User: The target is a cytochrome b5 heme-binding domain-containing protein from Ostreococcus.

Target sequence: MATRDGDGDAATTFTPATLRALVERSNGALCAFACDGVVFDATLGKDFYGVGGPYAALNGRDATRALATMKINVSDADEALGARGLTEEELKTLGEWRAKFESKYPRLGTFERRGEGN

Starting nanobody, numbered sequentially: QVQLQESGGGSVQAGGSLKLSCAASGRGIIVLFIGWFRQAPGQDREFVATINEDGDPYYADSVKGRFTISRDNAKNTGYLQMNSLKPEDTAVYYCAAIARNLYGSGGIEDYWGQGTQVTVSS

The predicted pose of the binder on its target:
């Protein structure tokens, strides 16, 4: 049952720092990353996203741009762009990744970058 | 339905070469990533190499410079050329693919082959 404060029903909002901290505090128990504004627990998919997998570098990070562009990682500067400036085809690919994750993995919360300016 | 068929495994002596193939068959798929993982007895499955739709390859550090991944999009087939093989490369090699399925959900799905044995003797 959710509390009156919405503890059980409220989506947790992660920032780059809090998502990284969550994964780090897990001491390797959690594989999680953000995709298109949603944070997924992808631990059941550890062959691809866990230690030793092709997408292991995404753990604890915003995977939006890497997944949309079909890269295993991107620079910190490119990661910070999120979905900005992606082509229509890249946005379609991103949407398909998000749909896969929503069908297969628990959602841990949402992802926002605080302090982004105009 | 969608199937991955592996071929090219076998036995060679150290320093030898093998070429693995993985053909994806089925209606209405577009292969986005195709790649190889391996598992030696008593060890966890280990990433080896992948190649995306644009032909960008990615390799595990343990195989860089010795293995080359490639793909033929017209055949939905990936290839892993394994040169300078070492006994440590002995494992079952699994093909894996991430593909867009145009008939089902229309989304991205993952597929696994049944594995092919590679044995490198000293």
């Amino acid at each position: 049952m959710a509390t009156r404060d919405g503890d059980g029903d409220a989506a947790t909002t992660f920032t780059p720092a809090t998502l990284r901290a969550l994964v780090e505090r897990s001491n390797g128990a959690l594989c999680a990353f953000a995709c298109d504004g949603v944070v997924f627990d992808a631990t059941l998919g550890k062959d691809f996203y866990g230690v030793g997998g092709p997408y292991a570098a995404l753990n604890g990070r915003d995977a939006t741009r890497a997944l949309a562009t079909m890269k295993i990682n991107v620079s910190d500067a490119d990661e910070a762009l999120g979905a900005r400036g992606l082509t229509e085809e890249e946005l379609k690919t991103l949407g398909e990744w998000r749909a896969k994750f929503e069908s297969k993995y628990p959602r841990l919360g949402t992802f926002e970058r605080r302090g982004e300016g105009n | 339905q969608v199937q991955l068929q592996e071929s090219g495994g076998g036995s060679v002596q150290a320093g030898g070469s093998l070429k693995l193939s993985c053909a994806a068959s089925g209606r209405g798929i577009i292969v986005l990533f195709i790649g190889w993982f391996r598992q030696a007895p008593g060890q966890d499955r280990e990433f080896v190499a992948t190649i995306n739709e644009d032909g960008d390859p990615y390799y595990a550090d343990s195989v860089k410079g010795r293995f080359t991944i490639s793909r033929d999009n017209a055949k939905n087939t990936g290839y892993l050329q394994m040169n300078s093989l070492k006994p440590e490369d002995t494992a079952v090699y699994y093909c894996a693919a991430i593909a867009r399925n145009l008939y089902g959900s229309g989304g991205i799905e993952d597929y696994w082959g049944q594995g092919t044995q590679v044995t490198v003797s000293s």

Model: All structures and effects on binding described here are computed predictions, not measurements.

User: What does F33Y+R100E+D110E do to the nanobody?

Model: It brings a large predicted loss. In the parent, the starting design, CDR1 residue F33 rests against target Y55 and M70. In CDR3, R100 forms a hydrogen bond to target T93 and a salt bridge to E96, while D110 pairs with target K100 and K104. The variant has no reliable placement. A glutamate facing E96 could be repelled, but the replacements cannot be judged separately.

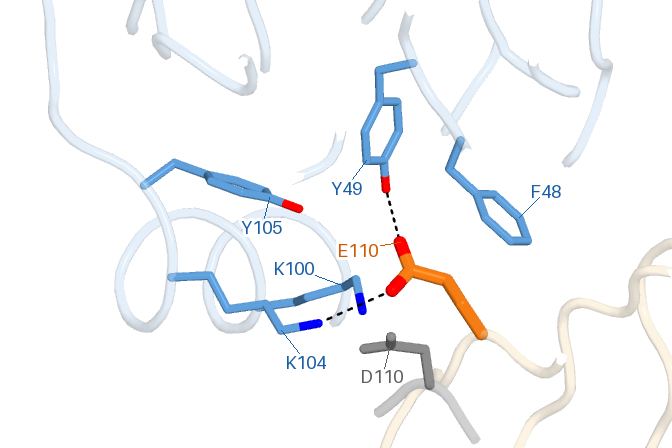
D110E near target F48, K100 and K104, with the old side chain gray, the new one orange and target residues blue. These views use one predicted model apiece and draw its polar contacts as dashes; only those that persist from model to model count as bonds in the text.

User: What about I30R+A99V?

Model: Predicted affinity increases, and this variant becomes the parent. In CDR1, I30 has no lasting contact, whereas arginine reaches target E89 and forms a salt bridge. Position 99 in CDR3 makes no consistent contact as either alanine or valine. The new charge pair is a plausible explanation, although valine could contribute by shaping the loop.

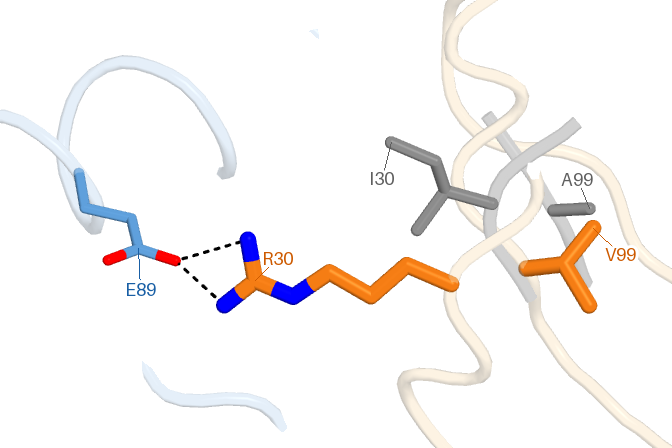
I30R and A99V, shown with target E89.

User: How does L32W+D56Q+G107N fare?

Model: It is expected to hurt. Tryptophan keeps the contact that CDR1 residue L32 makes with target M70 and extends to T93. Position 56 in CDR2 stays unengaged, and CDR3 position 107 gives up a faint contact with target E96. The salt bridge from binder R30 to target E89 disappears, perhaps because the bulky ring disturbs CDR1. The parent stays.

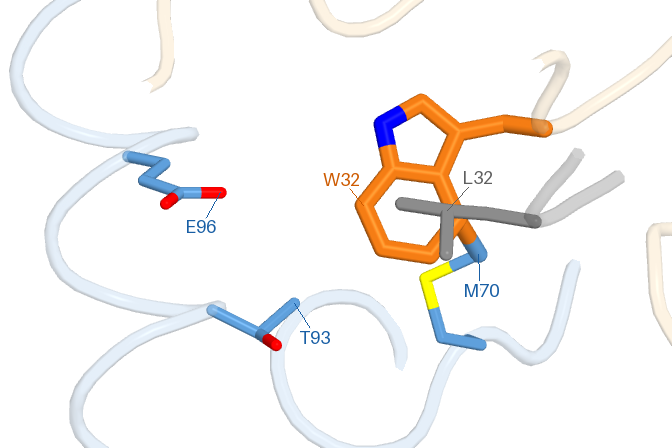
L32W beside target M70, T93 and E96.

User: And D110Y alone?

Model: The predicted effect is negative, so it is not kept. Aspartate touches target F48 and forms salt bridges with K100 and K104. Tyrosine lies against target F48, Y49, W97 and K100 and hydrogen-bonds to Y105. The wider contact apparently does not make up for the lost charge pairs or the added bulk.

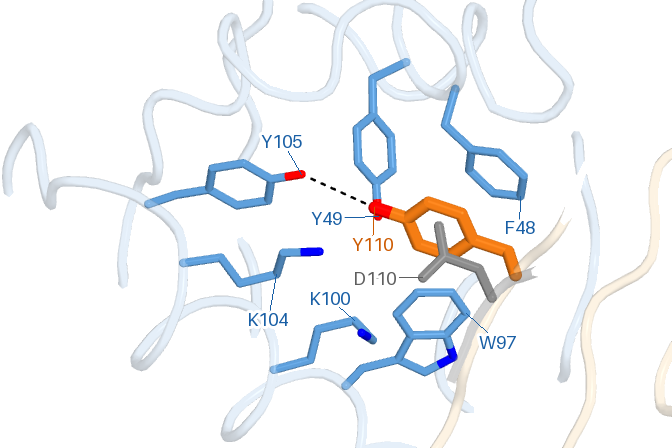
D110Y among target F48, Y49, W97, K100, K104 and Y105.

User: What happens with F33Y+Y58V+R100Y?

Model: Predicted affinity decreases sharply, and the parent stands. There, binder F33 meets target P54 and I72, Y58 in CDR2 also touches I72, and R100 bonds to target T93 and E96. Tyrosine at 100 would remove a positive charge near target K92, but also the attraction to E96. The variant's position is too uncertain to show which replacement matters.

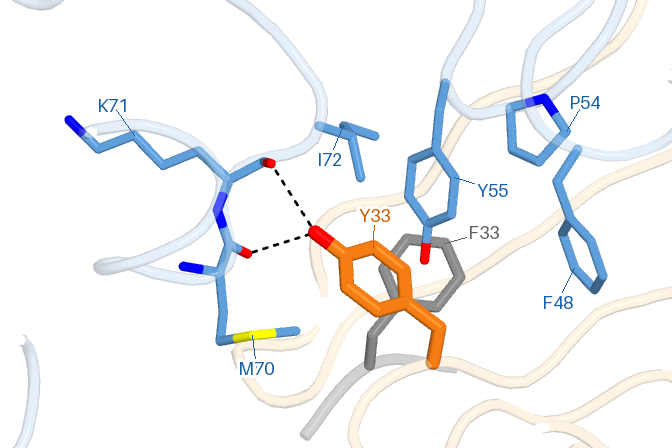
F33Y with target P54, Y55, M70 and I72.

User: What is the outcome of T50S+G107K+D110T?

Model: A large predicted gain makes this the new parent. Threonine at 110 keeps the contact with target F48 and trades the salt bridges to K100 and K104 for a hydrogen bond to K100. Position 50 in CDR2 only grazes target P54 before and after, and position 107 likewise grazes E96. Binder F33 now reaches target F48 as well. A small uncharged side chain may suit this aromatic neighborhood, though none of the replacements is tested alone.

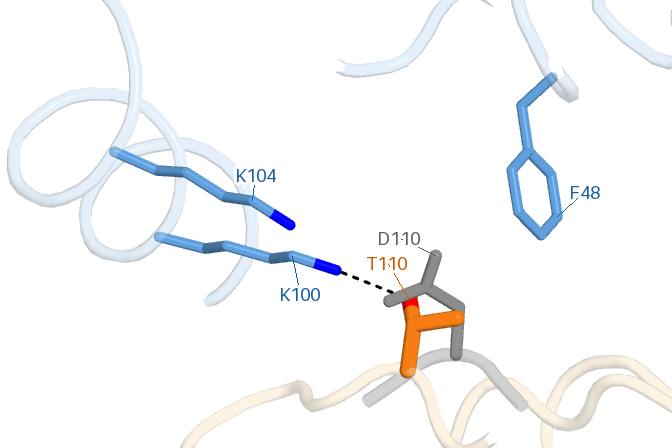
D110T next to target F48, K100 and K104.

User: How about Y58S+K107Y+T110N?

Model: This is predicted to be strongly deleterious and is dropped. Serine at 58 loses the ring's contacts with target P54 and I72, and tyrosine at 107 no longer brushes E96. Asparagine at 110 still touches target F48 but lacks the hydrogen bond to K100. The nanobody shifts, moving its F33 from target F48 and P54 toward M70 and I72. Losing support in both CDR2 and CDR3 may be what unseats it.

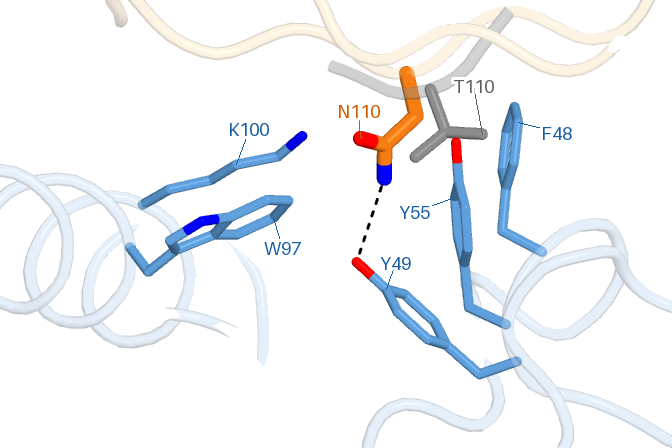
T110N near target F48, Y55 and K100, with the old binder laid onto the new pose.

User: What does R30I+S105G+K107I+T110D give?

Model: It gives a predicted loss, leaving the parent unchanged. Isoleucine at 30 cannot form the salt bridge with target E89, and CDR3 positions 105 and 107 lose their light contact with E96. Aspartate at 110 restores a salt bridge to target K100, but binder F33 and framework residue F37 both leave target F48. That charge pair seems insufficient to offset the other changes.

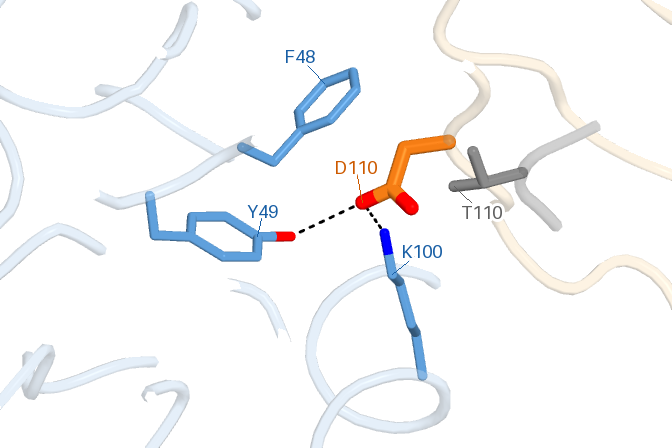
T110D with target F48, Y49 and K100.

User: What about I108L?

Model: It is predicted to be beneficial and is carried forward. In CDR3, isoleucine lies against target E96, W97 and K100. Leucine keeps E96 and W97, and its backbone hydrogen-bonds to the backbone of E96. Neighboring binder K107 now meets target A99 and K100 and hydrogen-bonds to S103. Moving the side chain's branch away from the backbone probably lets the loop settle along this target helix.

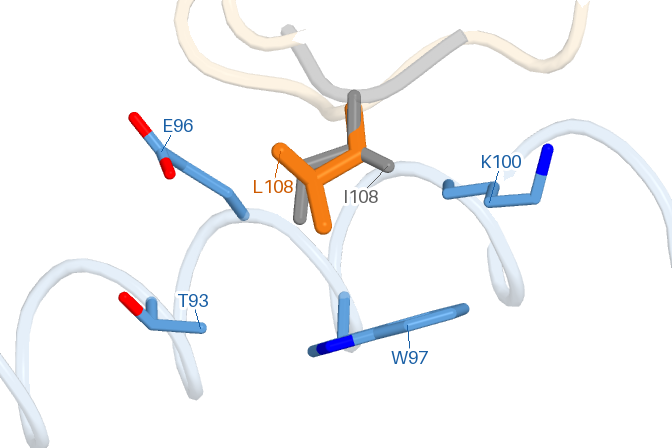
I108L beside target T93, E96, W97 and K100.

User: And S105G by itself?

Model: The predicted effect is strongly negative, so serine stays. S105 has no persistent target contact in this parent, and glycine only skims target K92 and E96. Yet binder R100 loses its packing against target E96, and binder K107 leaves target A99 and K100. Glycine may loosen CDR3, which would explain how a residue with so little contact affects its neighbors.

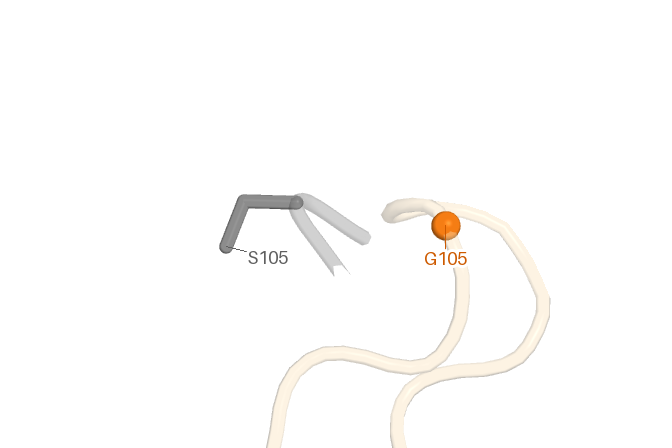
S105G, with the old binder laid onto the new pose and no target residue close enough to draw.

User: What follows from S50T+D56S+I98P+L108I?

Model: Together they are expected to help, and this becomes the parent. The nanobody adopts a different pose. In CDR3, I98 touches target F48 and W97, while its proline replacement meets M70. Position 108 also moves to target M70, leaving E96 and W97, and makes a backbone hydrogen bond to K100.

Serine at 56 gives up a salt bridge to target K71, and the faint contact at 50 moves from target P54 to N73. Binder F33 gains target M70 and I72. Nonpolar side chains gathering around M70 may explain the gain, which cannot be credited to any one replacement.

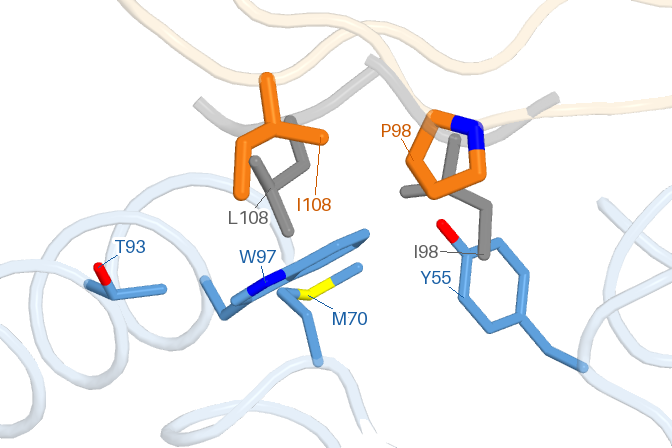
L108I and I98P near target Y55, M70, T93 and W97, with the old binder laid onto the new pose.

User: How does L32Q+N52Y+I108P compare?

Model: Predicted affinity falls steeply, and the variant is set aside. Glutamine at 32 still touches target M70, but is more polar than leucine. Tyrosine at 52 in CDR2 keeps the contact with target K71 and adds a hydrogen bond to the I72 backbone. Proline at 108 retains the backbone bond to target K100 but exchanges M70 for W97. The pose shifts, with binder F33 leaving target P54 and binder F37 leaving G52 and G53. Weaker nonpolar cover over M70 is one possible cause.

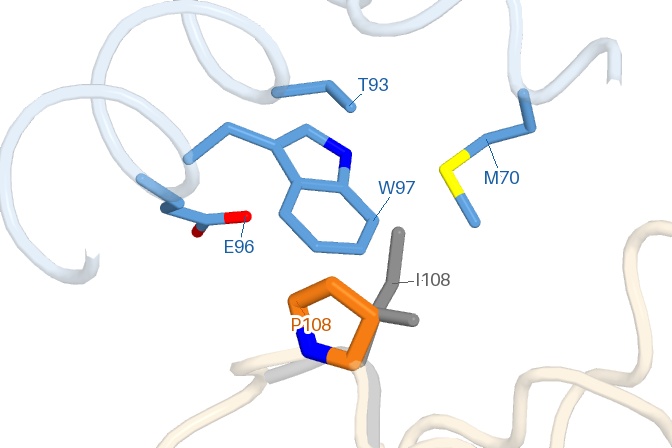
I108P with target M70, T93, E96 and W97.

User: What does P98V do?

Model: It is expected to hurt badly, so proline remains. P98 sits against target M70, and with valine the prediction finds no dependable arrangement. Both side chains are small and nonpolar, which suggests that the present pose relies on the backbone shape imposed by proline's ring.

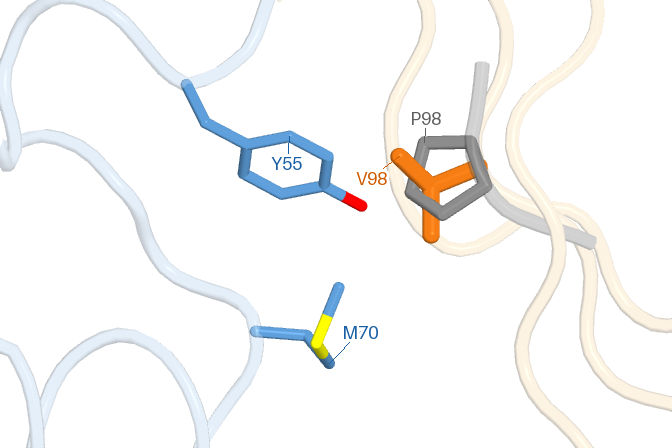
P98V near target Y55 and M70, with the variant laid onto the earlier design's pose.

User: And R100K+E109Q+T110M?

Model: That is a large predicted loss, and none of it is kept. In the parent's CDR3, R100 bonds to target T93 and E96, E109 forms a salt bridge with target K100, and T110 touches target F48 and hydrogen-bonds to Y55. The variant cannot be placed with confidence. Lysine offers fewer hydrogen-bonding options, glutamine lacks the charge and methionine lacks the hydroxyl, so any of them could contribute.

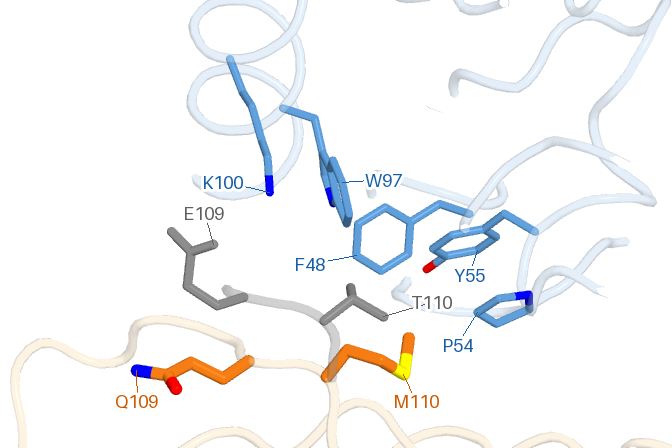
T110M and E109Q among target F48, Y55, W97 and K100.

User: What about F33K?

Model: It is predicted to be highly deleterious, and phenylalanine stays. The F33 ring nestles among target P54, Y55, M70 and I72, while lysine yields no trustworthy pose. This largely nonpolar patch probably suits a flat ring much better than a flexible, charged chain.

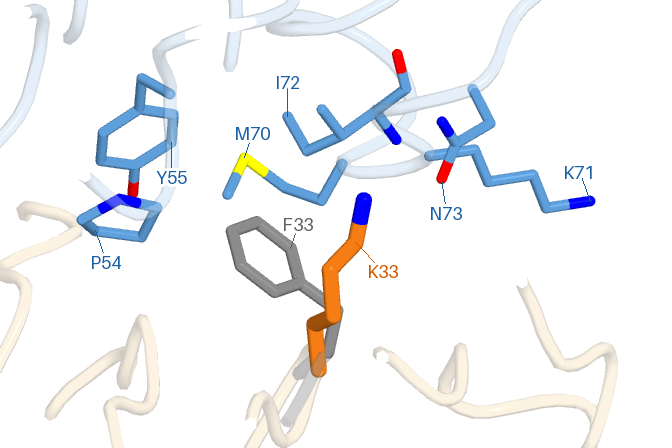
F33K facing target P54, Y55, M70 and I72, with the variant laid onto the earlier design's pose.

User: How does F33M+T110M turn out?

Model: Predicted affinity decreases greatly, so the parent is retained. Methionine keeps position 33 nonpolar but removes the ring from the patch around target Y55 and M70. At 110 it removes the hydroxyl that bonds to target Y55. No convincing complex emerges, and either replacement could be responsible.

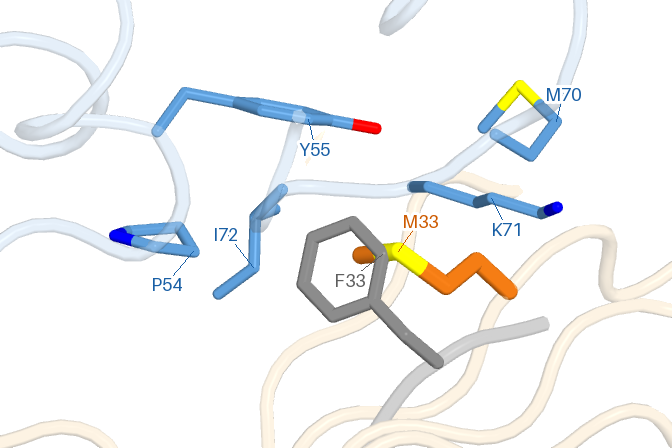
F33M beside target P54, Y55, M70 and I72.

User: What is the effect of Y58T+T110S?

Model: It is predicted to be neutral, and the parent stays. Threonine at 58 preserves the contact with target N73 and adds a hydrogen bond to it. Serine at 110 loses the packing against target Y55 but keeps the hydrogen bond and the F48 contact. A hydroxyl at each position may be enough here, or small opposing effects may cancel.

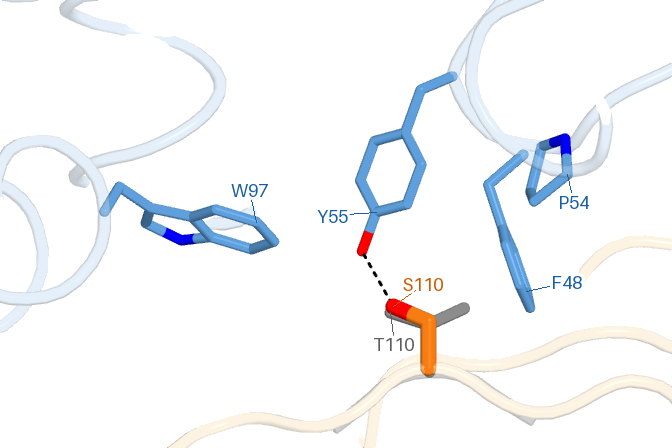
T110S with target F48, P54, Y55 and W97.

User: Which design is best overall, and what does this target want from a binder?

Model: The best is the variant from S50T+D56S+I98P+L108I, with a confidently modelled interface and a large predicted gain over the start. Its net replacements are I30R+D56S+I98P+A99V+G107K+D110T.

Final sequence: QVQLQESGGGSVQAGGSLKLSCAASGRGIRVLFIGWFRQAPGQDREFVATINEDGSPYYADSVKGRFTISRDNAKNTGYLQMNSLKPEDTAVYYCAAPVRNLYGSGKIETYWGQGTQVTVSS

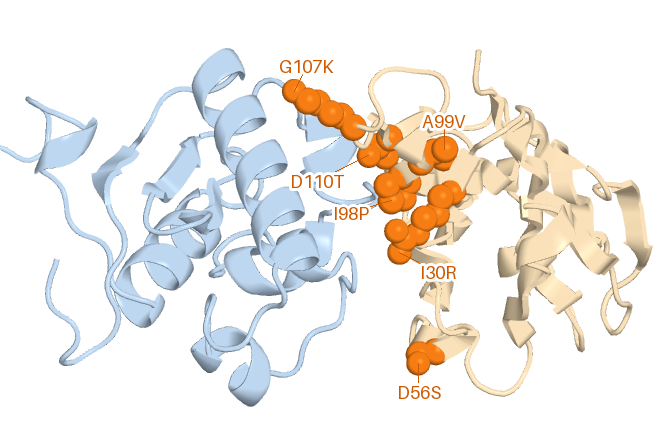
The whole final complex, with the target pale blue, the binder pale orange and side chains that differ from the start as orange spheres.

The predictions favor a nonpolar center. Binder F33 covers target P54, Y55, M70 and I72, with binder L32, P98 and I108 also gathered around M70. Proline is preferred to valine at 98, while the choice between leucine and isoleucine at 108 seems to depend on the pose. Framework residues F37 and W112 cover the target's G52 to P54 loop, and W112 also meets F48, though neither is varied.

Around that center, the favored design has complementary charges: binder R45 with target D47, binder D54 with target K71, binder R100 with target E96, and binder E109 with target K100. At binder 110, a small hydroxyl side chain appears to suit target F48 and Y55.

The clearest things to avoid, each predicted to hurt on its own in the parent tested, are lysine at 33, valine in place of P98, glycine at 105 and tyrosine at 110. Every variant that replaces binder F33 or R100 shows a large predicted loss, although R100 is only ever changed alongside other residues.